User: The target is ribokinase from Klebsiella, possibly one domain of it.
Target sequence: MRVYVTGNITVDETWSIPDIPKKGASIHGVKVSQDIGGKGANQAIILSRCGIETRLIAATGNDSNGAWIRQQIKNEPLTLLPDGHFNQHSDTSIILNSADGDNAIITNYGGGRYIQPG
Starting binder, a nanobody numbered sequentially along the chain: QVQLVESGGGSVQAGGSLRLSCVASGDIDDDIIFGWFRQAPGKEREGVAALIRENGKGYYADSVKGRFTVSLDNAKNTVYLQMNSLKPEDTALYYCAASQLYSGGTRSSLGFPYWGQGTQVTVSA

The predicted pose of the binder on its target:
Amino acid sequence: MRVYVTGNITVDETWSIPDIPKKGASIHGVKVSQDIGGKGANQAIILSRCGIETRLIAATGNDSNGAWIRQQIKNEPLTLLPDGHFNQHSDTSIILNSADGDNAIITNYGGGRYIQPG
Amino acid sequence: QVQLVESGGGSVQAGGSLRLSCVASGDIDDDIIFGWFRQAPGKEREGVAALIRENGKGYYADSVKGRFTVSLDNAKNTVYLQMNSLKPEDTALYYCAASQLYSGGTRSSLGFPYWGQGTQVTVSA
Repeated sequence: MRVYVTGNITVDETWSIPDIPKKGASIHGVKVSQDIGGKGANQAIILSRCGIETRLIAATGNDSNGAWIRQQIKNEPLTLLPDGHFNQHSDTSIILNSADGDNAIITNYGGGRYIQPG
Repeated sequence: QVQLVESGGGSVQAGGSLRLSCVASGDIDDDIIFGWFRQAPGKEREGVAALIRENGKGYYADSVKGRFTVSLDNAKNTVYLQMNSLKPEDTALYYCAASQLYSGGTRSSLGFPYWGQGTQVTVSA
């Protein structure tokens, strides 16, 4: 019997900002990183790295973010299912980190919300 | 920070059973993953079982499926590895490990950064 993790997989963009903006504010920020996110994806990656045969059931889009996700997953010892992509954009999050240690997250749901969380 | 302390190792004849314990303390959240690893002399360390705390679901390497069971006592923050039908090839130093990933955190910490000191399991023919 194979082991499955169901959840989401996202592209997380992390930005450094001075403060969480108030309504109507215009602020300067810096994009500091882009990485794989999503609880299901992170759980599956961790399990696979410890040598447990792991299959992740998560959606990726037909966009450049989806292609990037599928390429990154090839570097992990896990299987991403379904094989292929959905005809929608991929899940993304913008993570805003303020100088005082607070954060805020903006999530754009795409195909990932069609996969039940694991 | 997570601290892990294993116990319950020992010697047993083939076909016997042992139960390992791992007491976890420190900053433990719902998303923590516990892992059991083992290393035999002259071999690389390998994962044998894992448990996602949030749902209590256990995951197993093929070599131990049907024989080993991982479980968690949330009240005691203690992870168990029940090892049944032990074979001489199960002889190894067994480690408890933990991985913690917060929502919105970086992926660079993926893997198992927290480790116990290990407990020896010896299975004689």
Nothing here is measured: a computational model predicts each complex, and the binding changes come from scoring those predicted interfaces. The starting binder is the first baseline. How does the variant with Y59F, G104K, S108T and L110E stack up against it on binding?

Reply: Behind it, by prediction, so the baseline stays. In CDR2, the binder's Tyr59 lies against the target's Val3, Val5, Leu47 and Ile52; Phe59 keeps all but Val5. The other three changes are in CDR3. Leu110 sits against Asn42, Ile45 and Ile46, and its backbone hydrogen-bonds to Arg49. Glu110 keeps only a slight touch on Arg49. Lys104 finds no lasting contact, and Thr108 swaps a faint touch on Asp35 for one on Arg49. The binder also shifts, and Arg107 loses its backbone hydrogen bond to Asp35. One likely factor is that a charged Glu suits the two isoleucines poorly, though four changes came together.

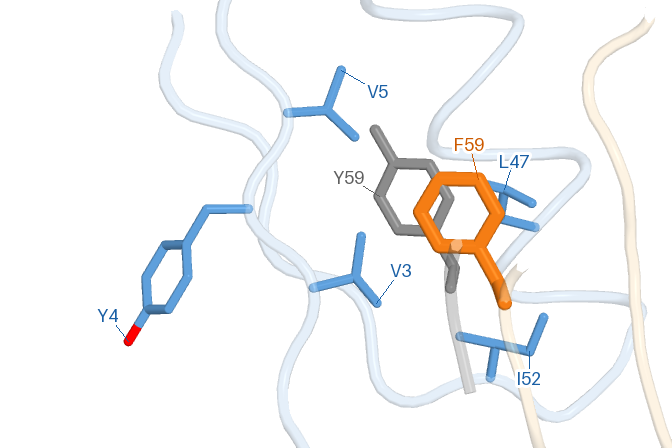
Close-up of Y59F, with the old side chain in gray, the new one in orange and the target's Val3, Tyr4, Val5, Leu47 and Ile52 in blue. Here and below, any dashes link polar atoms that lie close in one sampled model; a bond that most other predictions lack is treated as absent in the text.

User: Summarise the binding consequence of the next step, Y59L with L101I, for the target.

Reply: Reduced binding is predicted, and neither change is kept. Leu59 still meets the target's Val3, Leu47 and Ile52 but, like Phe59, misses Val5. In CDR3, Leu101 touches only Asn42, whereas Ile101 reaches Lys39, Asn42 and Gln43. One position loses a little contact and the other gains some, so the contacts alone don't explain the result.

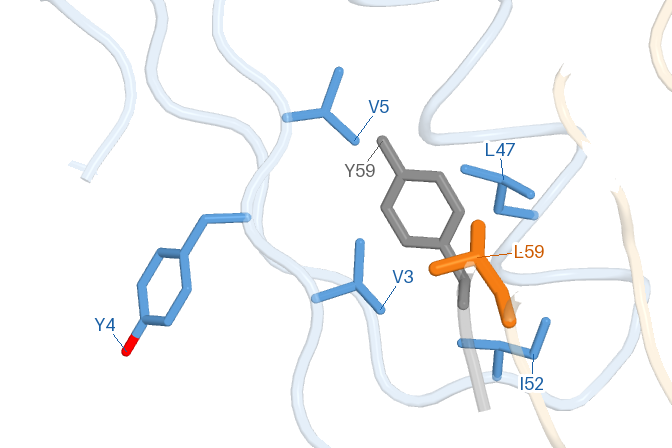
Close-up of Y59L, with the target's Val3, Tyr4, Val5, Leu47 and Ile52.

User: Choose one label for L101I with T106S, both in CDR3: beneficial, detrimental or neutral.

Reply: Beneficial, by prediction, and both changes carry forward into a new baseline. Leu101 rests on the target's Asn42. Ile101 instead lies against Lys39, Gln43 and Ile46, while its backbone gains a hydrogen bond to Asn42. Thr106 has no lasting contact, and Ser106 adds only a glancing one with Asp35. Asp31 in CDR1 loses its packing against Lys39 but not its salt bridge. The broader contact at 101 may help, yet the same L101I sat in a weaker variant beside Y59L, so its effect isn't isolated.

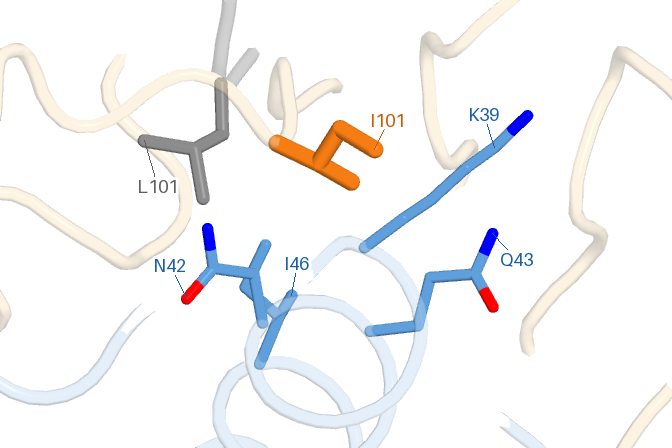
Close-up of L101I, with the target's Lys39, Asn42, Gln43 and Ile46.

User: Would ordering S103T, G104S, G105P and F112L, again all in CDR3, give me a better binder than I have now?

Reply: Yes, a better binder is predicted, and all four changes join the baseline. Ser104 now meets the target's Asp35, and Pro105 rests on Ile45, where Gly105 made only faint touches elsewhere. Phe112 contacts Ile46 and Cys50; Leu112 keeps both and adds Arg49. Thr103 loses a slight touch on Asn42. The binder shifts, bringing Phe37 to Arg49, Ala50 to Cys50 and Ile52 to Leu47. In exchange, Gly47 loses a backbone hydrogen bond with Cys50, Ile52 leaves Gln43 and Tyr59 leaves Val5. Added nonpolar contact, such as proline on isoleucine, may contribute, but no single change can take the credit.

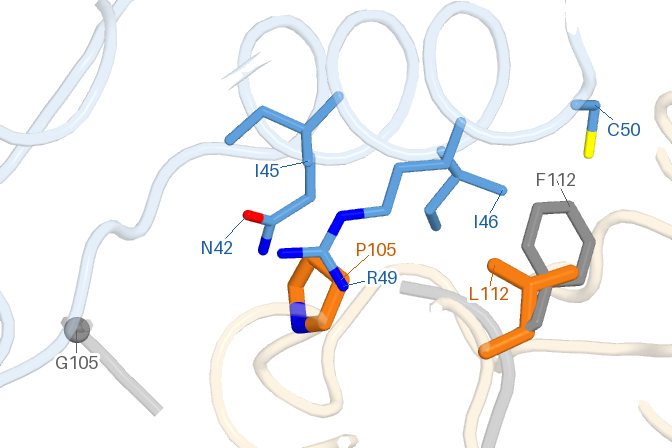
Close-up of G105P and F112L, the old binder laid onto the new pose, with the target's Asn42, Ile45, Ile46, Arg49 and Cys50.

User: Could E54D with P105N give the binder a tighter hold on the target?

Reply: No, a much looser hold is predicted, so the baseline stands. In CDR2, Glu54 forms a salt bridge with the target's Lys39; Asp54 only grazes that lysine. In CDR3, Asn105 loses proline's contact with Ile45, and neighbouring Ser104 loses Asp35. Ile101 gains Asn42, which evidently doesn't compensate in the model. Asp carries the same charge as Glu on a shorter side chain, so reach may be the problem.

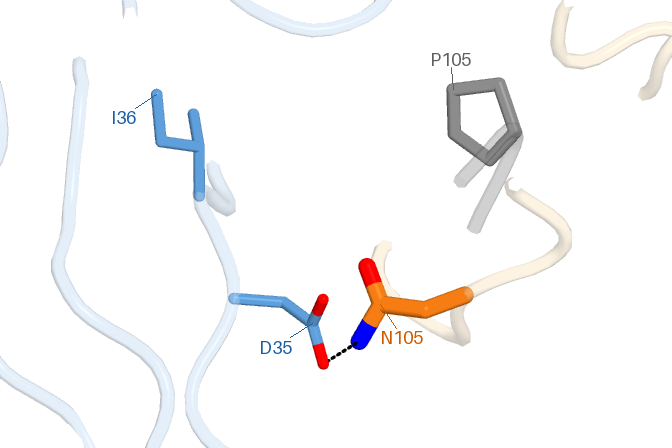
Close-up of P105N, the old binder laid onto the new pose, with the target's Asp35 and Ile36.

User: My colleague thinks the variant with A50M and Y102E binds the target more poorly than the baseline. Is that true?

Reply: Yes, the prediction sides with your colleague, and by a wide margin; neither change is kept. In the baseline, Ala50 in CDR2 sits against the target's Cys50, and Tyr102 in CDR3 lies on Lys39. For the variant, the model doesn't settle on a reliable placement, so its new contacts can't be read. Met is much bulkier than Ala and may not fit beside Cys50, but the Y102E change could equally matter.

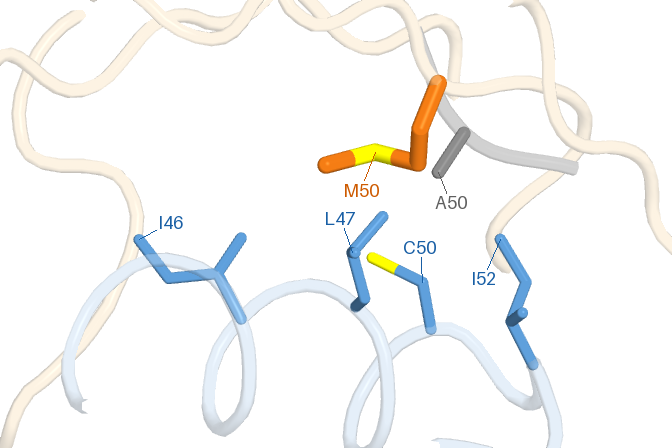
Close-up of A50M, with the target's Ile46, Leu47, Cys50 and Ile52.

User: How does the combination of A50L, Y102Q, S106R and R107Y stack up against the baseline?

Reply: Far behind it, by prediction, so the baseline is unchanged. Ala50 and Tyr102 again give up side chains that touch the target's Cys50 and Lys39. In CDR3, Ser106 only brushes Arg49, while Arg107 holds a salt bridge with Asp35. The variant's own position is too uncertain to interpret. Tyr107 is neutral and cannot replace that salt bridge, which is a plausible part of the loss among four changes.

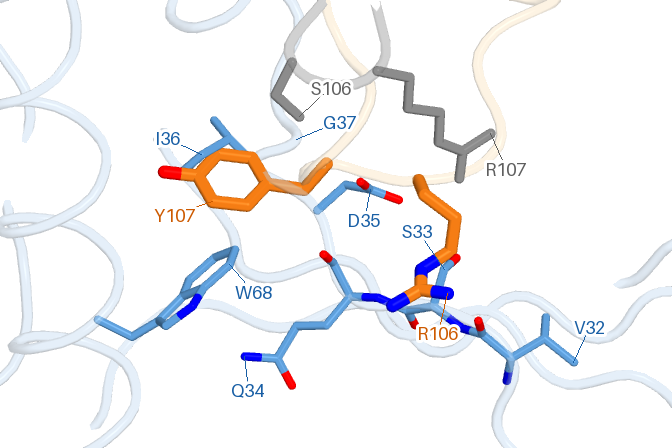
Close-up of R107Y and S106R, the variant laid onto the earlier design's pose, with the target's Val32, Ser33, Gln34, Asp35, Ile36, Gly37 and Trp68.

User: Summarise the binding consequence of E54K, S99D, Y102F and S106F together.

Reply: Strongly reduced binding is predicted, and nothing carries forward. The baseline's Glu54 pairs with the target's Lys39, Ser99 in CDR3 touches Ile46, Tyr102 lies on Lys39 and Ser106 skims Arg49. No dependable arrangement emerges for the variant. A likely contributor is Lys54, which would put a positive charge where Glu54 had paired with a positive lysine.

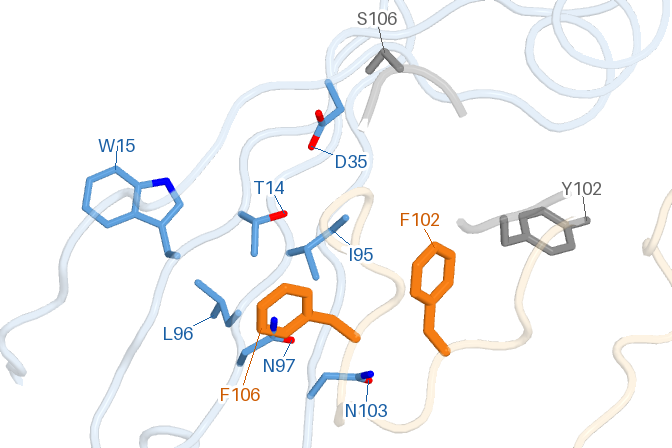
Close-up of Y102F and S106F, the variant laid onto the earlier design's pose, with the target's Thr14, Trp15, Asp35, Ile95, Leu96, Asn97 and Asn103.

User: Choose one label for S99F with Y102F: beneficial, detrimental or neutral.

Reply: Neutral, by prediction, so the baseline stays as it is. Phe99 keeps Ser99's contact with the target's Ile46 and adds Cys50, but Phe102 loses Tyr102's contact with Lys39. The binder shifts as well. Arg107 gains a hydrogen bond to Ser93, and Ser108 gains one between backbones with Gly38. Ile101 picks up Ile46 but loses Lys39 and its backbone hydrogen bond to Asn42, while Ile52 leaves Leu47. These gains and losses may roughly cancel.

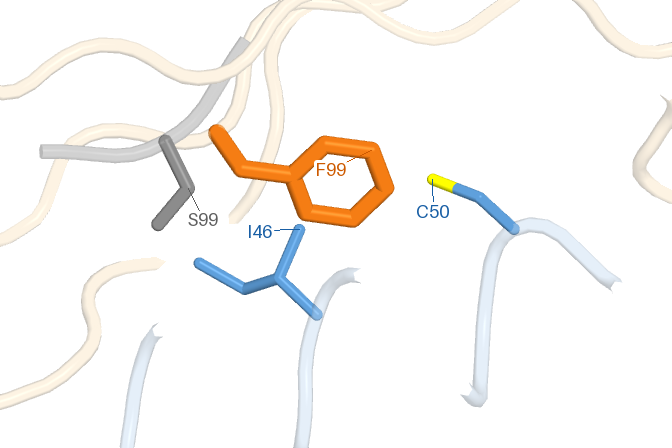
Close-up of S99F, with the target's Ile46 and Cys50.

User: Would ordering I33S with S108R give me a better binder than I have now?

Reply: No, a far worse binder is predicted, and both changes are dropped. In CDR1, Ile33 lies against the target's Gln43 and Ile46; Ser33 keeps only Ile46. Arg108 in CDR3 merely brushes Asp35. As the binder shifts, Ile101 loses Gln43 and its backbone hydrogen bond to Asn42. There are gains too: Ile52 and Glu54 reach Gln43, and Leu110 reaches Ile36. Small, polar Ser offers less nonpolar surface to Ile46, which may be one reason for the drop.

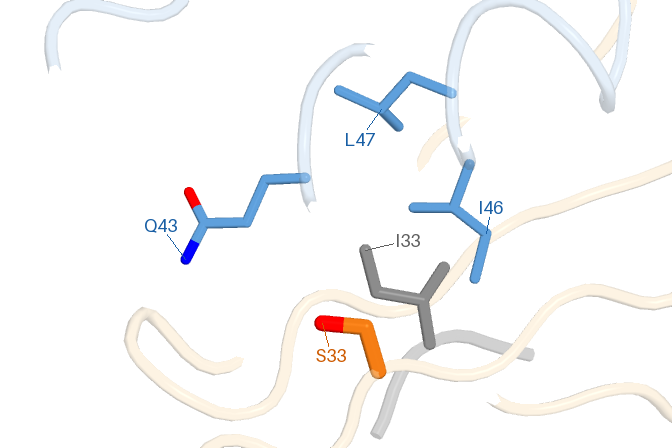
Close-up of I33S, with the target's Gln43, Ile46 and Leu47.

User: Could P105F with G111E, both in CDR3, give the binder a tighter hold on the target?

Reply: No, the hold is predicted to stay similar, and the baseline is kept. Phe105 loses proline's contact with the target's Ile45. Gly111's backbone hydrogen-bonds to Arg49, but Glu111 only grazes that residue. Ser104 also leaves Asp35. On the other side, Ile101 gains Ile46 and Arg107 gains a salt bridge with Glu76, though it now sits near the like-charged Arg49. The new salt bridge may offset some of the losses.

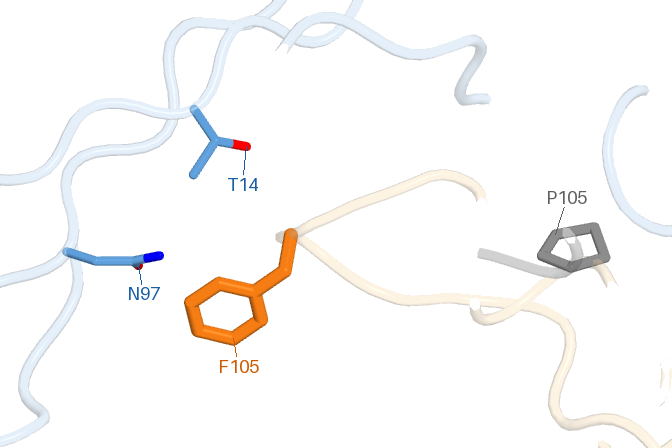
Close-up of P105F, the old binder laid onto the new pose, with the target's Thr14 and Asn97.

User: My colleague also expects Y102W with L112G to bind more poorly than the baseline. Is that right?

Reply: Yes, the model agrees, and the predicted loss is large; the baseline remains. Tyr102 lies on the target's Lys39, and Leu112 touches Ile46, Arg49 and Cys50. The variant's placement is too unsure to show what replaces them. Gly has almost no side chain, so it cannot supply leucine's nonpolar contact, a probable factor that still isn't separated from Y102W.

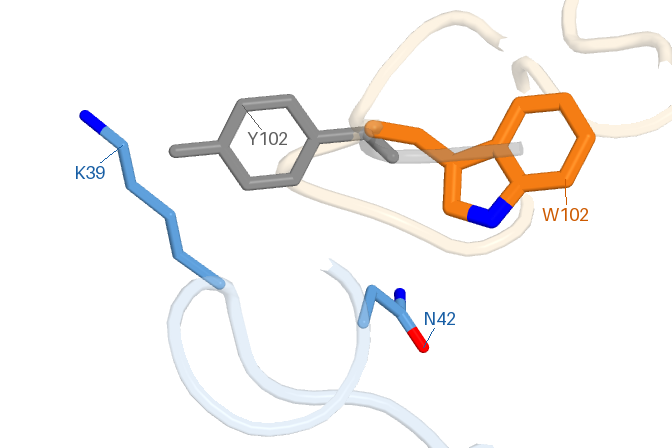
Close-up of Y102W, the variant laid onto the earlier design's pose, with the target's Lys39 and Asn42.

User: How does G58Y with S106T stack up against the baseline on binding?

Reply: Well behind it, by prediction, and neither change is adopted. Gly58 in CDR2 has no lasting contact with the target, and Ser106 makes only a marginal one with Arg49. S106T also restores the starting residue at that position. The variant has no trustworthy placement, and the baseline contacts don't explain so large a drop.

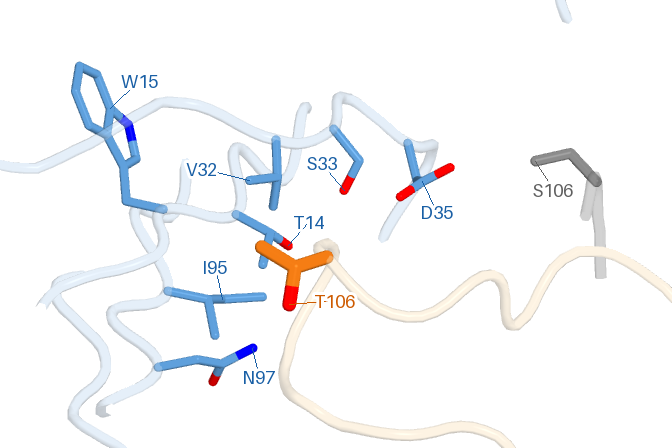
Close-up of S106T, the variant laid onto the earlier design's pose, with the target's Thr14, Trp15, Val32, Ser33, Asp35, Ile95 and Asn97.

User: Summarise the binding consequence of I33L with S108R.

Reply: Severely reduced binding is predicted, so the baseline holds. Ile33 touches the target's Gln43 and Ile46, while Ser108 has no lasting contact. Leu33 is as nonpolar as Ile33 and the same size, so simple chemistry doesn't account for the result, and the variant's position is too uncertain to help. S108R was also present in the poor I33S variant, but position 33 changed both times, so the two effects stay entangled.

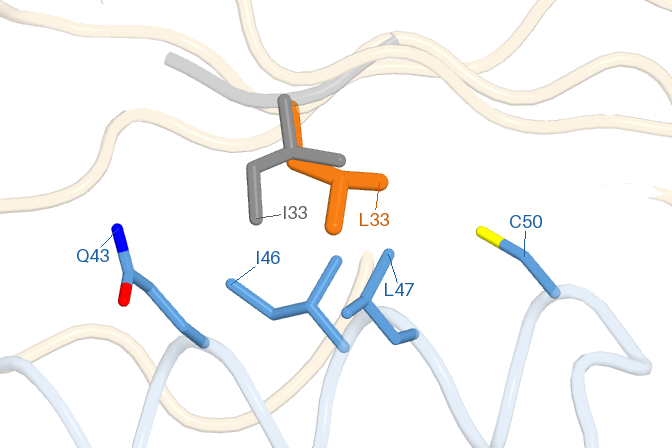
Close-up of I33L, the variant laid onto the earlier design's pose, with the target's Gln43, Ile46, Leu47 and Cys50.

User: Choose one label for I33L, I101M, S108P and L112F together: beneficial, detrimental or neutral.

Reply: Detrimental, and heavily so by prediction; the baseline is untouched. Three of these positions make contact in the baseline: Ile33 with the target's Gln43 and Ile46, Ile101 with Lys39 and Gln43 plus a backbone hydrogen bond to Asn42, and Leu112 with Ile46, Arg49 and Cys50. L112F brings back the starting residue. The model cannot place this variant with confidence, and nothing shows which change does the damage.

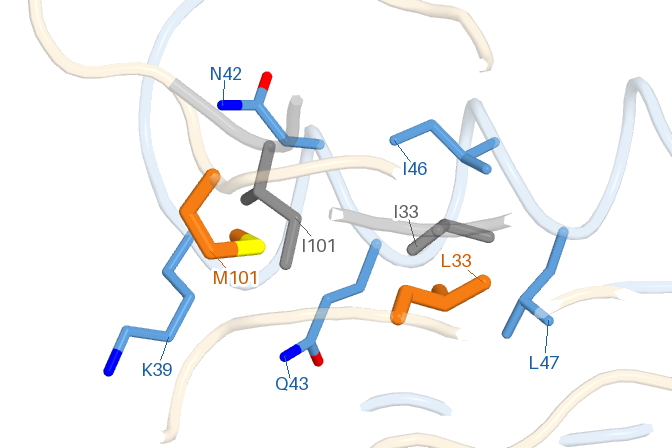
Close-up of I101M and I33L, with the target's Lys39, Asn42, Gln43, Ile46 and Leu47.

User: Would ordering I33F with E54V give me a better binder than I have now?

Reply: No, a far worse binder is predicted, and the baseline stays. Ile33 loses its place against the target's Gln43 and Ile46 to a larger aromatic ring, and Glu54 gives up its salt bridge with Lys39. Again the variant lacks a reliable placement. Val54 is uncharged and cannot form that salt bridge, which probably contributes, though I33F may too.

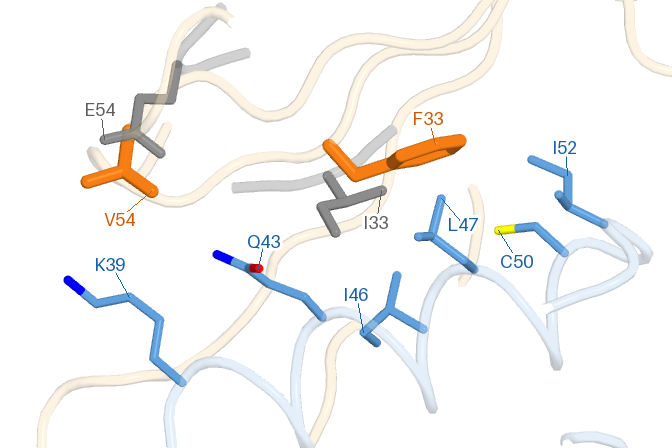
Close-up of I33F and E54V, with the target's Lys39, Gln43, Ile46, Leu47, Cys50 and Ile52.

User: Which design is best overall, then?

Reply: The baseline reached with S103T, G104S, G105P and F112L, which also carries L101I and T106S. It is predicted to bind far better than the starting binder, though confidence in its modelled interface is only moderate.
Final binder sequence: QVQLVESGGGSVQAGGSLRLSCVASGDIDDDIIFGWFRQAPGKEREGVAALIRENGKGYYADSVKGRFTVSLDNAKNTVYLQMNSLKPEDTALYYCAASQIYTSPSRSSLGLPYWGQGTQVTVSA

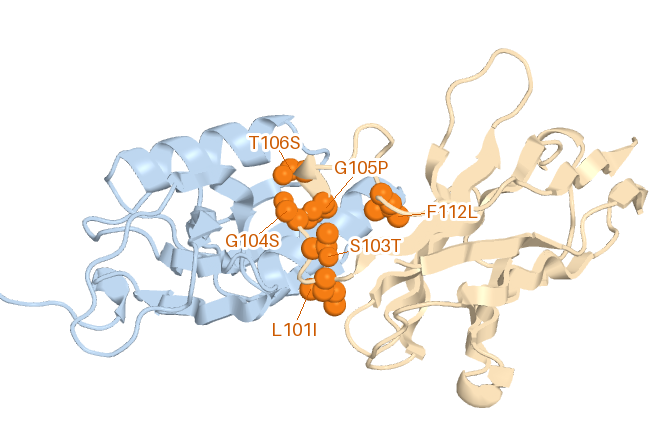
The whole final complex, with the target in pale blue, the binder in pale orange and the side chains that differ from the start as orange spheres.

User: What does this target want from a binder?

Reply: The predictions favor matching charge at two spots. The target's Lys39 wants acids, supplied by Asp31 and Glu54; replacing Glu54 with Asp, Lys or Val always came with a large loss, though never alone. Asp35 wants a positive partner, Arg107, whose one replacement, Tyr, also failed in company.

Between them, the surface around Ile46 and Cys50 favors nonpolar side chains: Ile33, Leu112 and a small Ala50. Every change tried at 33 or 50 accompanied a large drop. Tyr59 covers Val3, Leu47 and Ile52, and both replacements sat in weaker variants. Ile101 adds side-chain contact with Lys39 and Gln43 and a backbone hydrogen bond to Asn42.

Some positions look more forgiving. Phe at 99 with Phe at 102, or Phe at 105 with Glu at 111, left predicted binding about level. Avoid losing the charge at 54 or 107, adding bulk at 50, or stripping 112 down to Gly. Treat these as leanings, since no change was tested on its own.